# A nanobody against a Tol-Pal-associated thioesterase

The target, a Tol-Pal system-associated acyl-CoA thioesterase from Zetaproteobacteria, poses a problem of mixed chemistry. Its site sets aromatic rings and a glycine-rich turn among charged side chains, so a binder must cover nonpolar surface without stranding polar groups. All structures and outcomes here are computed, and none has been tested experimentally.

Target sequence: MTGFIHTLDIRIYYEDTDHGGVVYYANYLKFMERARTELLRTGGFEQDRIEDEYDIMFAVTEAHLRYLKPARFNDLIRIETRIAKVRGARILFHQQALHLPDERLLVDAQIHVASITRAGKVRRLPEELRAFFQKHADISKEAT

Starting nanobody: EVQLVESGGGLVQAGGSLRLSCVASGILSKLSILAWYRQPPGNERDWVATIRKGFEAYADSVKGRFTVSRDNAKNTLYLQMNSLEPEDTATYYCWDLDNNIWGQGTLVTVSS

Predicted starting complex, target first:
């Protein structure tokens, strides 16, 4: 088997929507963060333990989202997570929200993440974690 | 290069147990991240469990029912599956993430 894309399926509840009945735009950032956390878990990296193991944290430094179509209460959406690039202390995620079952693209995002110390200083990814991200970046390219 | 061969699949009644084995042709103790995935009929391959060093992680759907382990002396990765449900029906694969090498799979069928 070559190439696969990490996915997380999320049911939209009223708490996720705004007065207009659609998912409040900022909530896509929350859904995408959950998806990145679950991706790490598949490699045996519990995110709360990464801080203890390596003395690093992750911080989003830039988020570029295009909101193409709305999602509404009771929709099932799929967050697809690809790693586009891994370099030094930085990871570029390409994440998309799709409506299910028709797979209509709702949101397209590029999320820049940095590895930092508790003091907020940029710190190079530990080798095990860099290799994990790089392997997933390679696998994501094979999937496309 | 490591080769991985899964075994232990079969037909089991709901509520039953199976233990899957994944035997490595190389030295298992040199591998860092080893995982189990499963592919239900007609569906995409889903993550099940991972073992990294002494850390284990599980998909929510199997947590509390499945246990991943390794026996370096026998060059074998295991998946103990308890309280099996029909939705656990799938072909199960072991994966060596370090080298991006998959086994050929072992079929598990859980009947109601």
């Amino acid at each position: 088997m070559t190439g696969f894309i990490h996915t997380l399926d999320i049911r939209i509840y009223y708490e996720d929507t705004d007065h207009g009945g659609v998912v409040y735009y900022a909530n896509y950032l929350k859904f995408m963060e959950r998806a990145r956390t679950e991706l790490l878990r598949t490699g045996g990296f519990e995110q709360d333990r990464i801080e203890d193991e390596y003395d690093i944290m992750f911080a989003v430094t830039e988020a570029h989202l295009r909101y193409l179509k709305p999602a509404r209460f009771n929709d099932l959406i799929r967050i697809e997570t690809r790693i586009a690039k891994v370099r030094g202390a930085r990871i570029l995620f390409h994440q998309q929200a799709l409506h299910l079952p028709d797979e209509r693209l709702l949101v397209d995002a590029q999320i820049h993440v940095a590895s930092i110390t508790r003091a907020g200083k940029v710190r190079r990814l530990p080798e095990e974690l860099r290799a994990f991200f790089q392997k997933h970046a390679d696998i994501s390219k094979e999937a496309t | 290069e490591v080769q991985l061969v899964e075994s232990g699949g079969g037909l089991v009644q709901a509520g039953g147990s199976l233990r899957l084995s994944c035997v490595a042709s190389g030295i298992l103790s040199k591998l860092s991240i080893l995982a189990w995935y499963r592919q239900p009929p007609g569906n995409e391959r889903d993550w099940v469990a991972t073992i990294r060093k002494g850390f284990e992680a599980y998909a929510d759907s199997v947590k509390g029912r499945f246990t991943v382990s390794r026996d370096n002396a026998k060059n074998t990765l295991y998946l103990q599956m308890n309280s099996l449900e029909p939705e656990d029906t799938a072909t199960y694969y072991c994966w060596d993430l370090d080298n991006n090498i998959w086994g050929q799979g072992t079929l598990v069928t859980v009947s109601s």

Numbering runs sequentially along each chain, without an antibody scheme. Every swap is in the binder, and each mutant is built on and compared with the current lead, initially the starting nanobody.

## CDR3 and CDR2 on the target surface

The first mutant carries L97Q and D98N in CDR3, where L97 rests on target F132 and K135 and D98 grazes K135. Predicted affinity turns out much lower. Q97 keeps the same neighbours, and N98 makes a backbone hydrogen bond to K135. A polar amide may be a poor cover for the F132 ring.

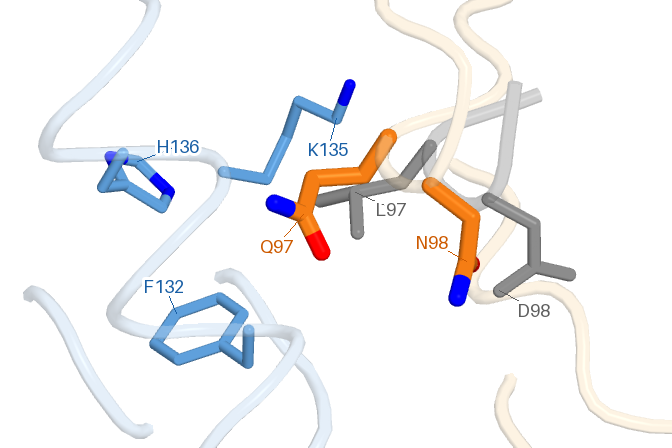
L97Q and D98N near target F132, K135 and H136, with old side chains gray, new ones orange and target residues blue. In every panel, a dashed line is a polar contact in that particular model; the text counts only contacts that most of the models share.

T50S and R52L alter CDR2. T50 hydrogen-bonds to the target's T42 backbone and touches G43, while R52 bonds to the G44 backbone, lies against F45 and forms salt bridges with E53 and E128. The mutant ends up a far weaker predicted binder, with no reliable placement. Leucine cannot replace arginine's polar bonds, which may explain the loss.

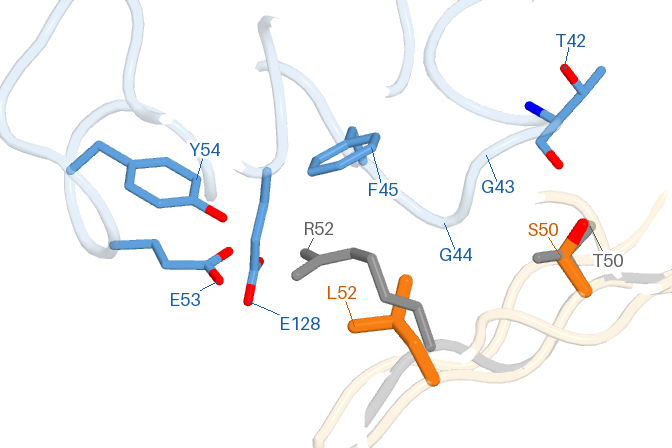
R52L and T50S overlaid on the lead's pose, near target T42, G44, E53 and E128.

T50V removes the hydroxyl beside target T42, and F55W enlarges a CDR2 ring lying on target R49 and E53. Computed binding drops sharply. V50 still fits against the turn but lacks the hydrogen bond, and W55 trades E53 for E46. Either change could be responsible.

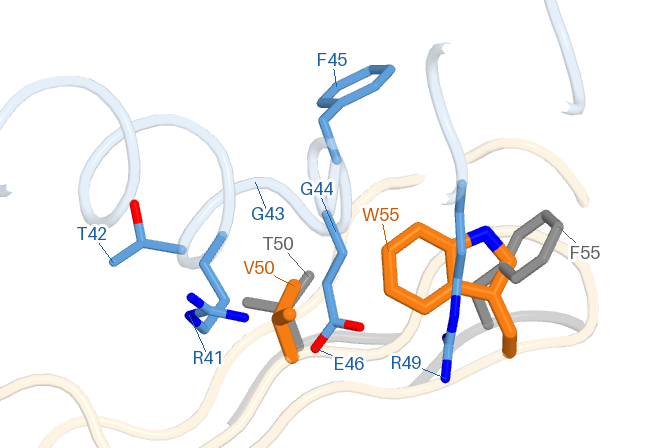
T50V and F55W near target T42, G43, E46 and R49.

T50V returns with R52T, replacing both residues that bond to the backbone of the target's turn. The pair likely disfavors complex formation heavily. No dependable pose emerges, and threonine is presumably too short to reach the glutamates.

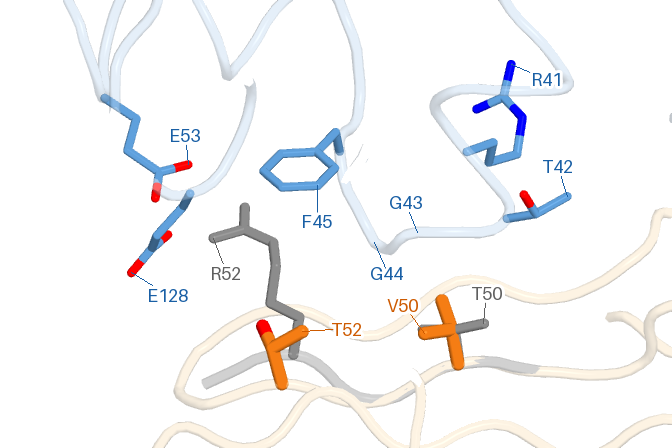
R52T and T50V overlaid on the lead's pose, near target T42, G44, E53 and E128.

## Around the C-terminal helix

T50A, K53Y, L97K and N100Y replace residues touching target T42, E128, F132 and I139, respectively. The predicted call is greatly reduced binding. The mutant finds no settled position; it gives up a hydroxyl and a salt bridge and puts positive charge near target K135, any of which might hurt.

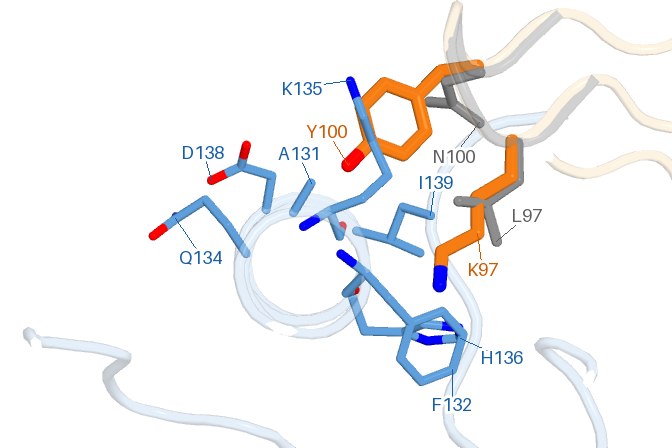
L97K and N100Y overlaid on the lead's pose, near target F132, K135 and I139.

W95K alone changes the CDR3 tryptophan that lies against target F4 and I139. Modelled affinity turns out far lower, and the pose becomes uncertain. A flexible, charged chain probably cannot stand in for a broad ring on this nonpolar patch.

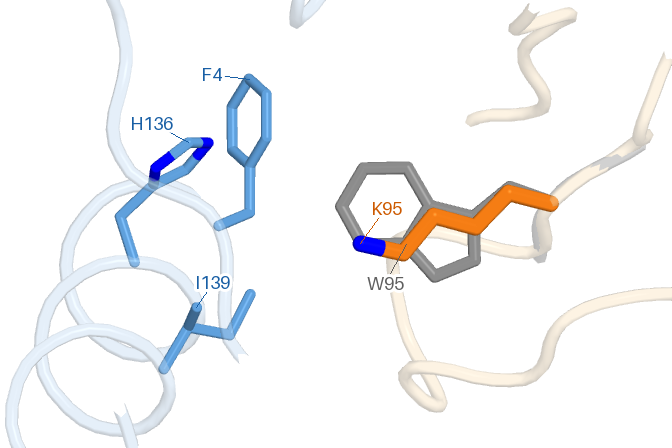
W95K near target F4, H136 and I139.

I33R changes a CDR1 residue nestled against target G43, F45 and F132. With it come T50N by target T42, F55K by R49 and D98V by K135. The result is a much weaker predicted binder with no trustworthy pose. Charge among the phenylalanines, or beside R49, is a plausible cause.

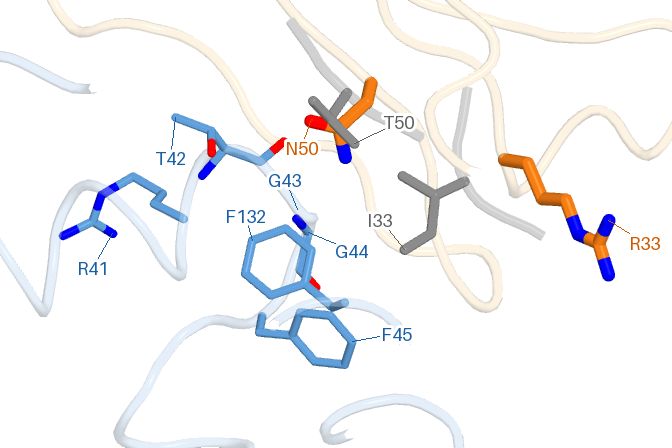
I33R and T50N overlaid on the lead's pose, near target T42, G43, F45 and F132.

L97F and D98W put rings in place of the leucine on target F132 and K135 and the aspartate skimming K135. Predicted binding rises, and this mutant becomes the current lead. F97 extends to target H136 and I139, while W98 covers A131, F132 and K135 and makes a backbone hydrogen bond to K135. Binder N100 also gains a bond to the target's T2 backbone. Fuller coverage of the helix probably helps, though the two swaps cannot be separated.

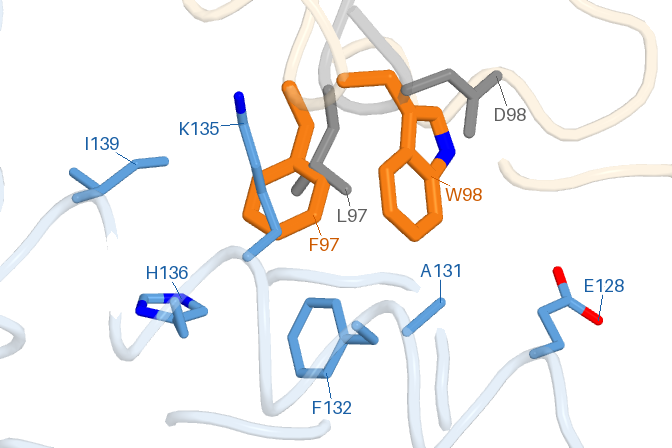
L97F and D98W near target A131, F132, K135, H136 and I139.

F97L and W98D take those rings off the helix, alongside L28I, which has no lasting target contact, and F55Y, beside target R49 and E53. The combination likely disfavors complex formation. L97 falls short of I139, and D98 retains only the backbone bond. With I28 and Y55 much like their predecessors in contacts, lost helix packing is the likeliest reason.

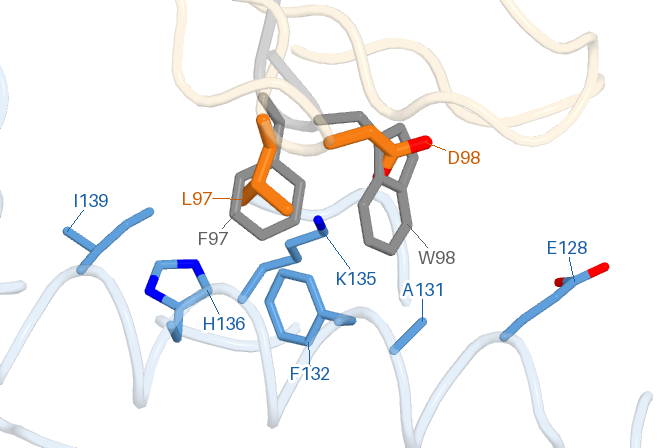
F97L and W98D near target A131, F132, K135 and I139.

## The glycine turn and its flanks

T50F and R52T replace the partners of the target's turn, F55H the ring on target R49 and E53, and N100S the residue touching T2 and I139. The prediction calls for sharply reduced binding, with no clear docking position. Phenylalanine may crowd the turn while the arginine's salt bridges disappear.

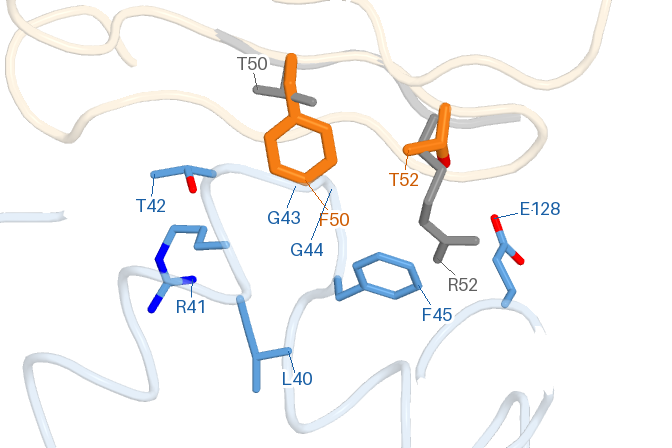
R52T and T50F overlaid on the lead's pose, near target T42, G43, G44 and E128.

R52Y changes the arginine bridging target E53 and E128, and Y58D a CDR2 residue that only brushes target R41. Expected affinity turns out far lower, and no pose is convincing. Because Y58 touches so little, suspicion falls on the lost positive charge.

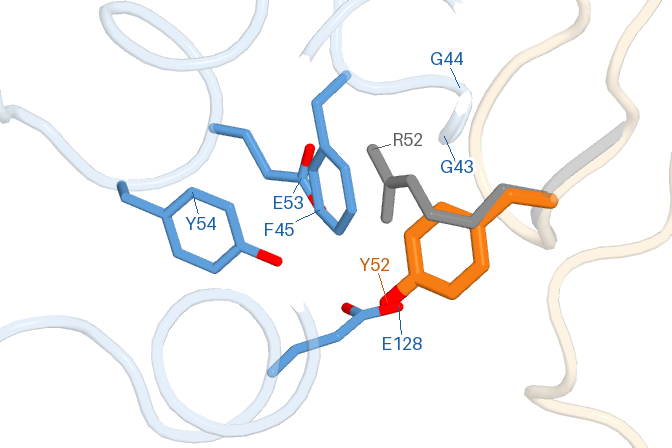
R52Y overlaid on the lead's pose, near target G44, F45, E53 and E128.

I33V and F97L shrink residues on target F132, T50P replaces the hydrogen-bond partner of T42, and K53R alters a lysine now paired with E53 and E128. This mutant ends up a far weaker binder in the model, without a secure placement. Proline lacks a hydroxyl and may distort CDR2, although thinner packing could also contribute.

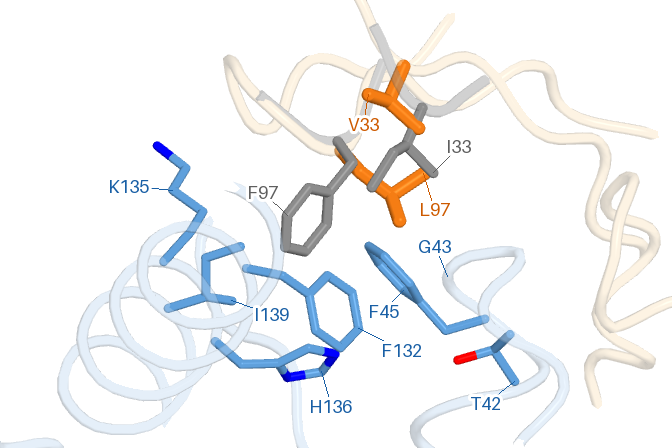
F97L and I33V overlaid on the lead's pose, near target G43, F45, F132 and H136.

A57S adds a hydroxyl to a CDR2 alanine resting on target R41. Computed binding rises, making this the current lead. S57 keeps that contact and hydrogen-bonds to target E46. As the only swap, serine earns the credit, probably by supplying a donor with little added bulk.

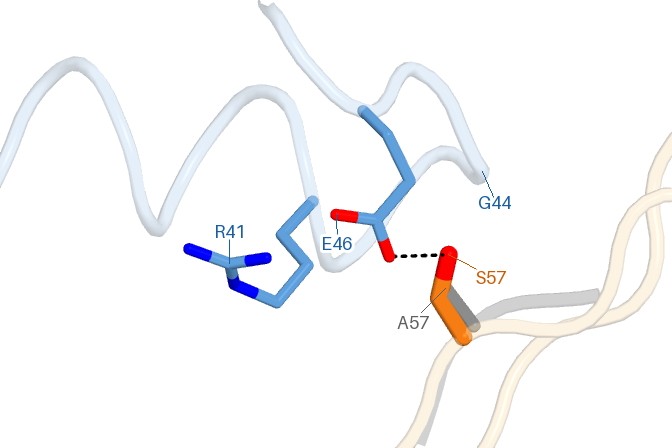
A57S near target R41, G44 and E46.

## The phenylalanine patch and acidic rim

I33V and F97W resize neighbours of target F132. They come with K53R, facing target E53 and E128, and N99R, replacing a CDR3 residue in faint contact with K135. Together they likely disfavor complex formation strongly. V33 hardly reaches the target, and W97 moves onto G43 and F45, formerly covered by I33. Binder W98 loses F132 and K135, R53 keeps the salt bridges, and R99 has no stable partner. The altered sizes seem to pull CDR3 out of its seat.

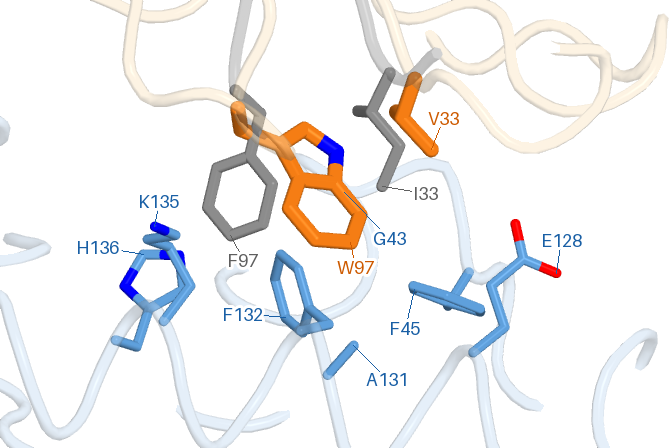
F97W and I33V near target G43, F45, F132 and K135.

I33S and F97R make the cover of target F132 polar, R52Q neutralizes the partner of E53 and E128, and N100F replaces the residue bonded to T2. The predicted call is severely reduced binding. No reliable complex appears, plausibly because packing and charge pairing suffer together.

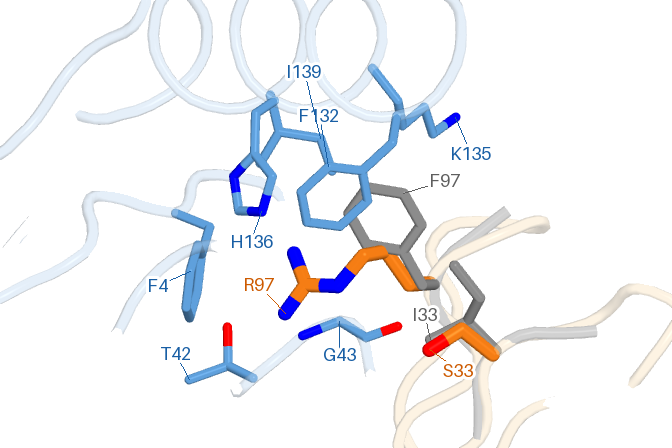
F97R and I33S overlaid on the lead's pose, near target G43, F132 and K135.

L31K changes a CDR1 residue with no persistent target contact. It accompanies K53R at target E53 and E128, F55Y at R49, and W98M at A131, F132 and K135. Predicted affinity turns out higher, and the mutant becomes the current lead. K31 stays clear, R53 preserves the salt bridges, Y55 touches R49 and E53, and M98 keeps A131 and K135, backbone bond included. Binder R52 also settles against E128. These modest shifts do not single out a cause.

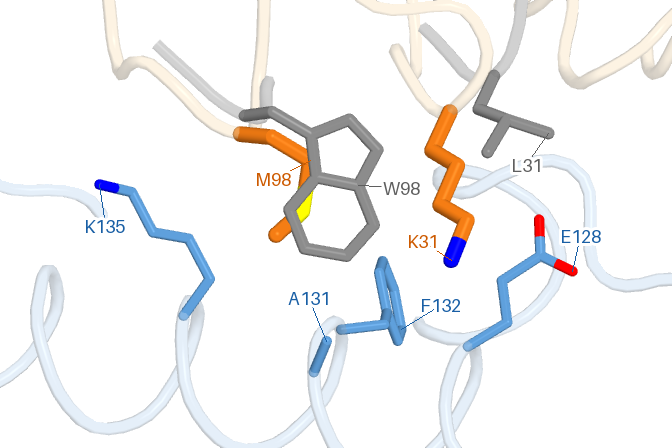
W98M and L31K with target E128, A131, F132 and K135.

## The whole interface

This last mutant is the best overall, with a confidently modelled interface and far stronger predicted binding than the start. It carries L31K, K53R, F55Y, A57S, L97F and D98M.

Final nanobody: EVQLVESGGGLVQAGGSLRLSCVASGILSKKSILAWYRQPPGNERDWVATIRRGYESYADSVKGRFTVSRDNAKNTLYLQMNSLEPEDTATYYCWDFMNNIWGQGTLVTVSS

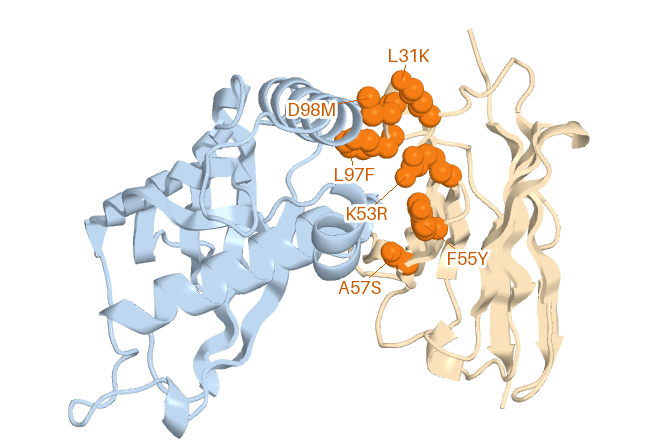
The final complex, target pale blue and binder pale orange, with side chains that differ from the start as orange spheres.

Along the target's F4 and C-terminal helix, the predictions favor nonpolar cover from the binder: tryptophan at 95, phenylalanine at 97, methionine or tryptophan at 98, and isoleucine at 33. At the turn and nearby glutamates, they favor threonine at 50, arginine at 52, a positive residue at 53, phenylalanine or tyrosine at 55, and serine at 57. Only the preferences at 95 and 57 rest on single swaps; the others are inferred from combinations. The predictions argue against polar or charged residues at 33, 95 and 97, shrinking 33 while enlarging 97, and giving up the polar bonds of T50 and R52.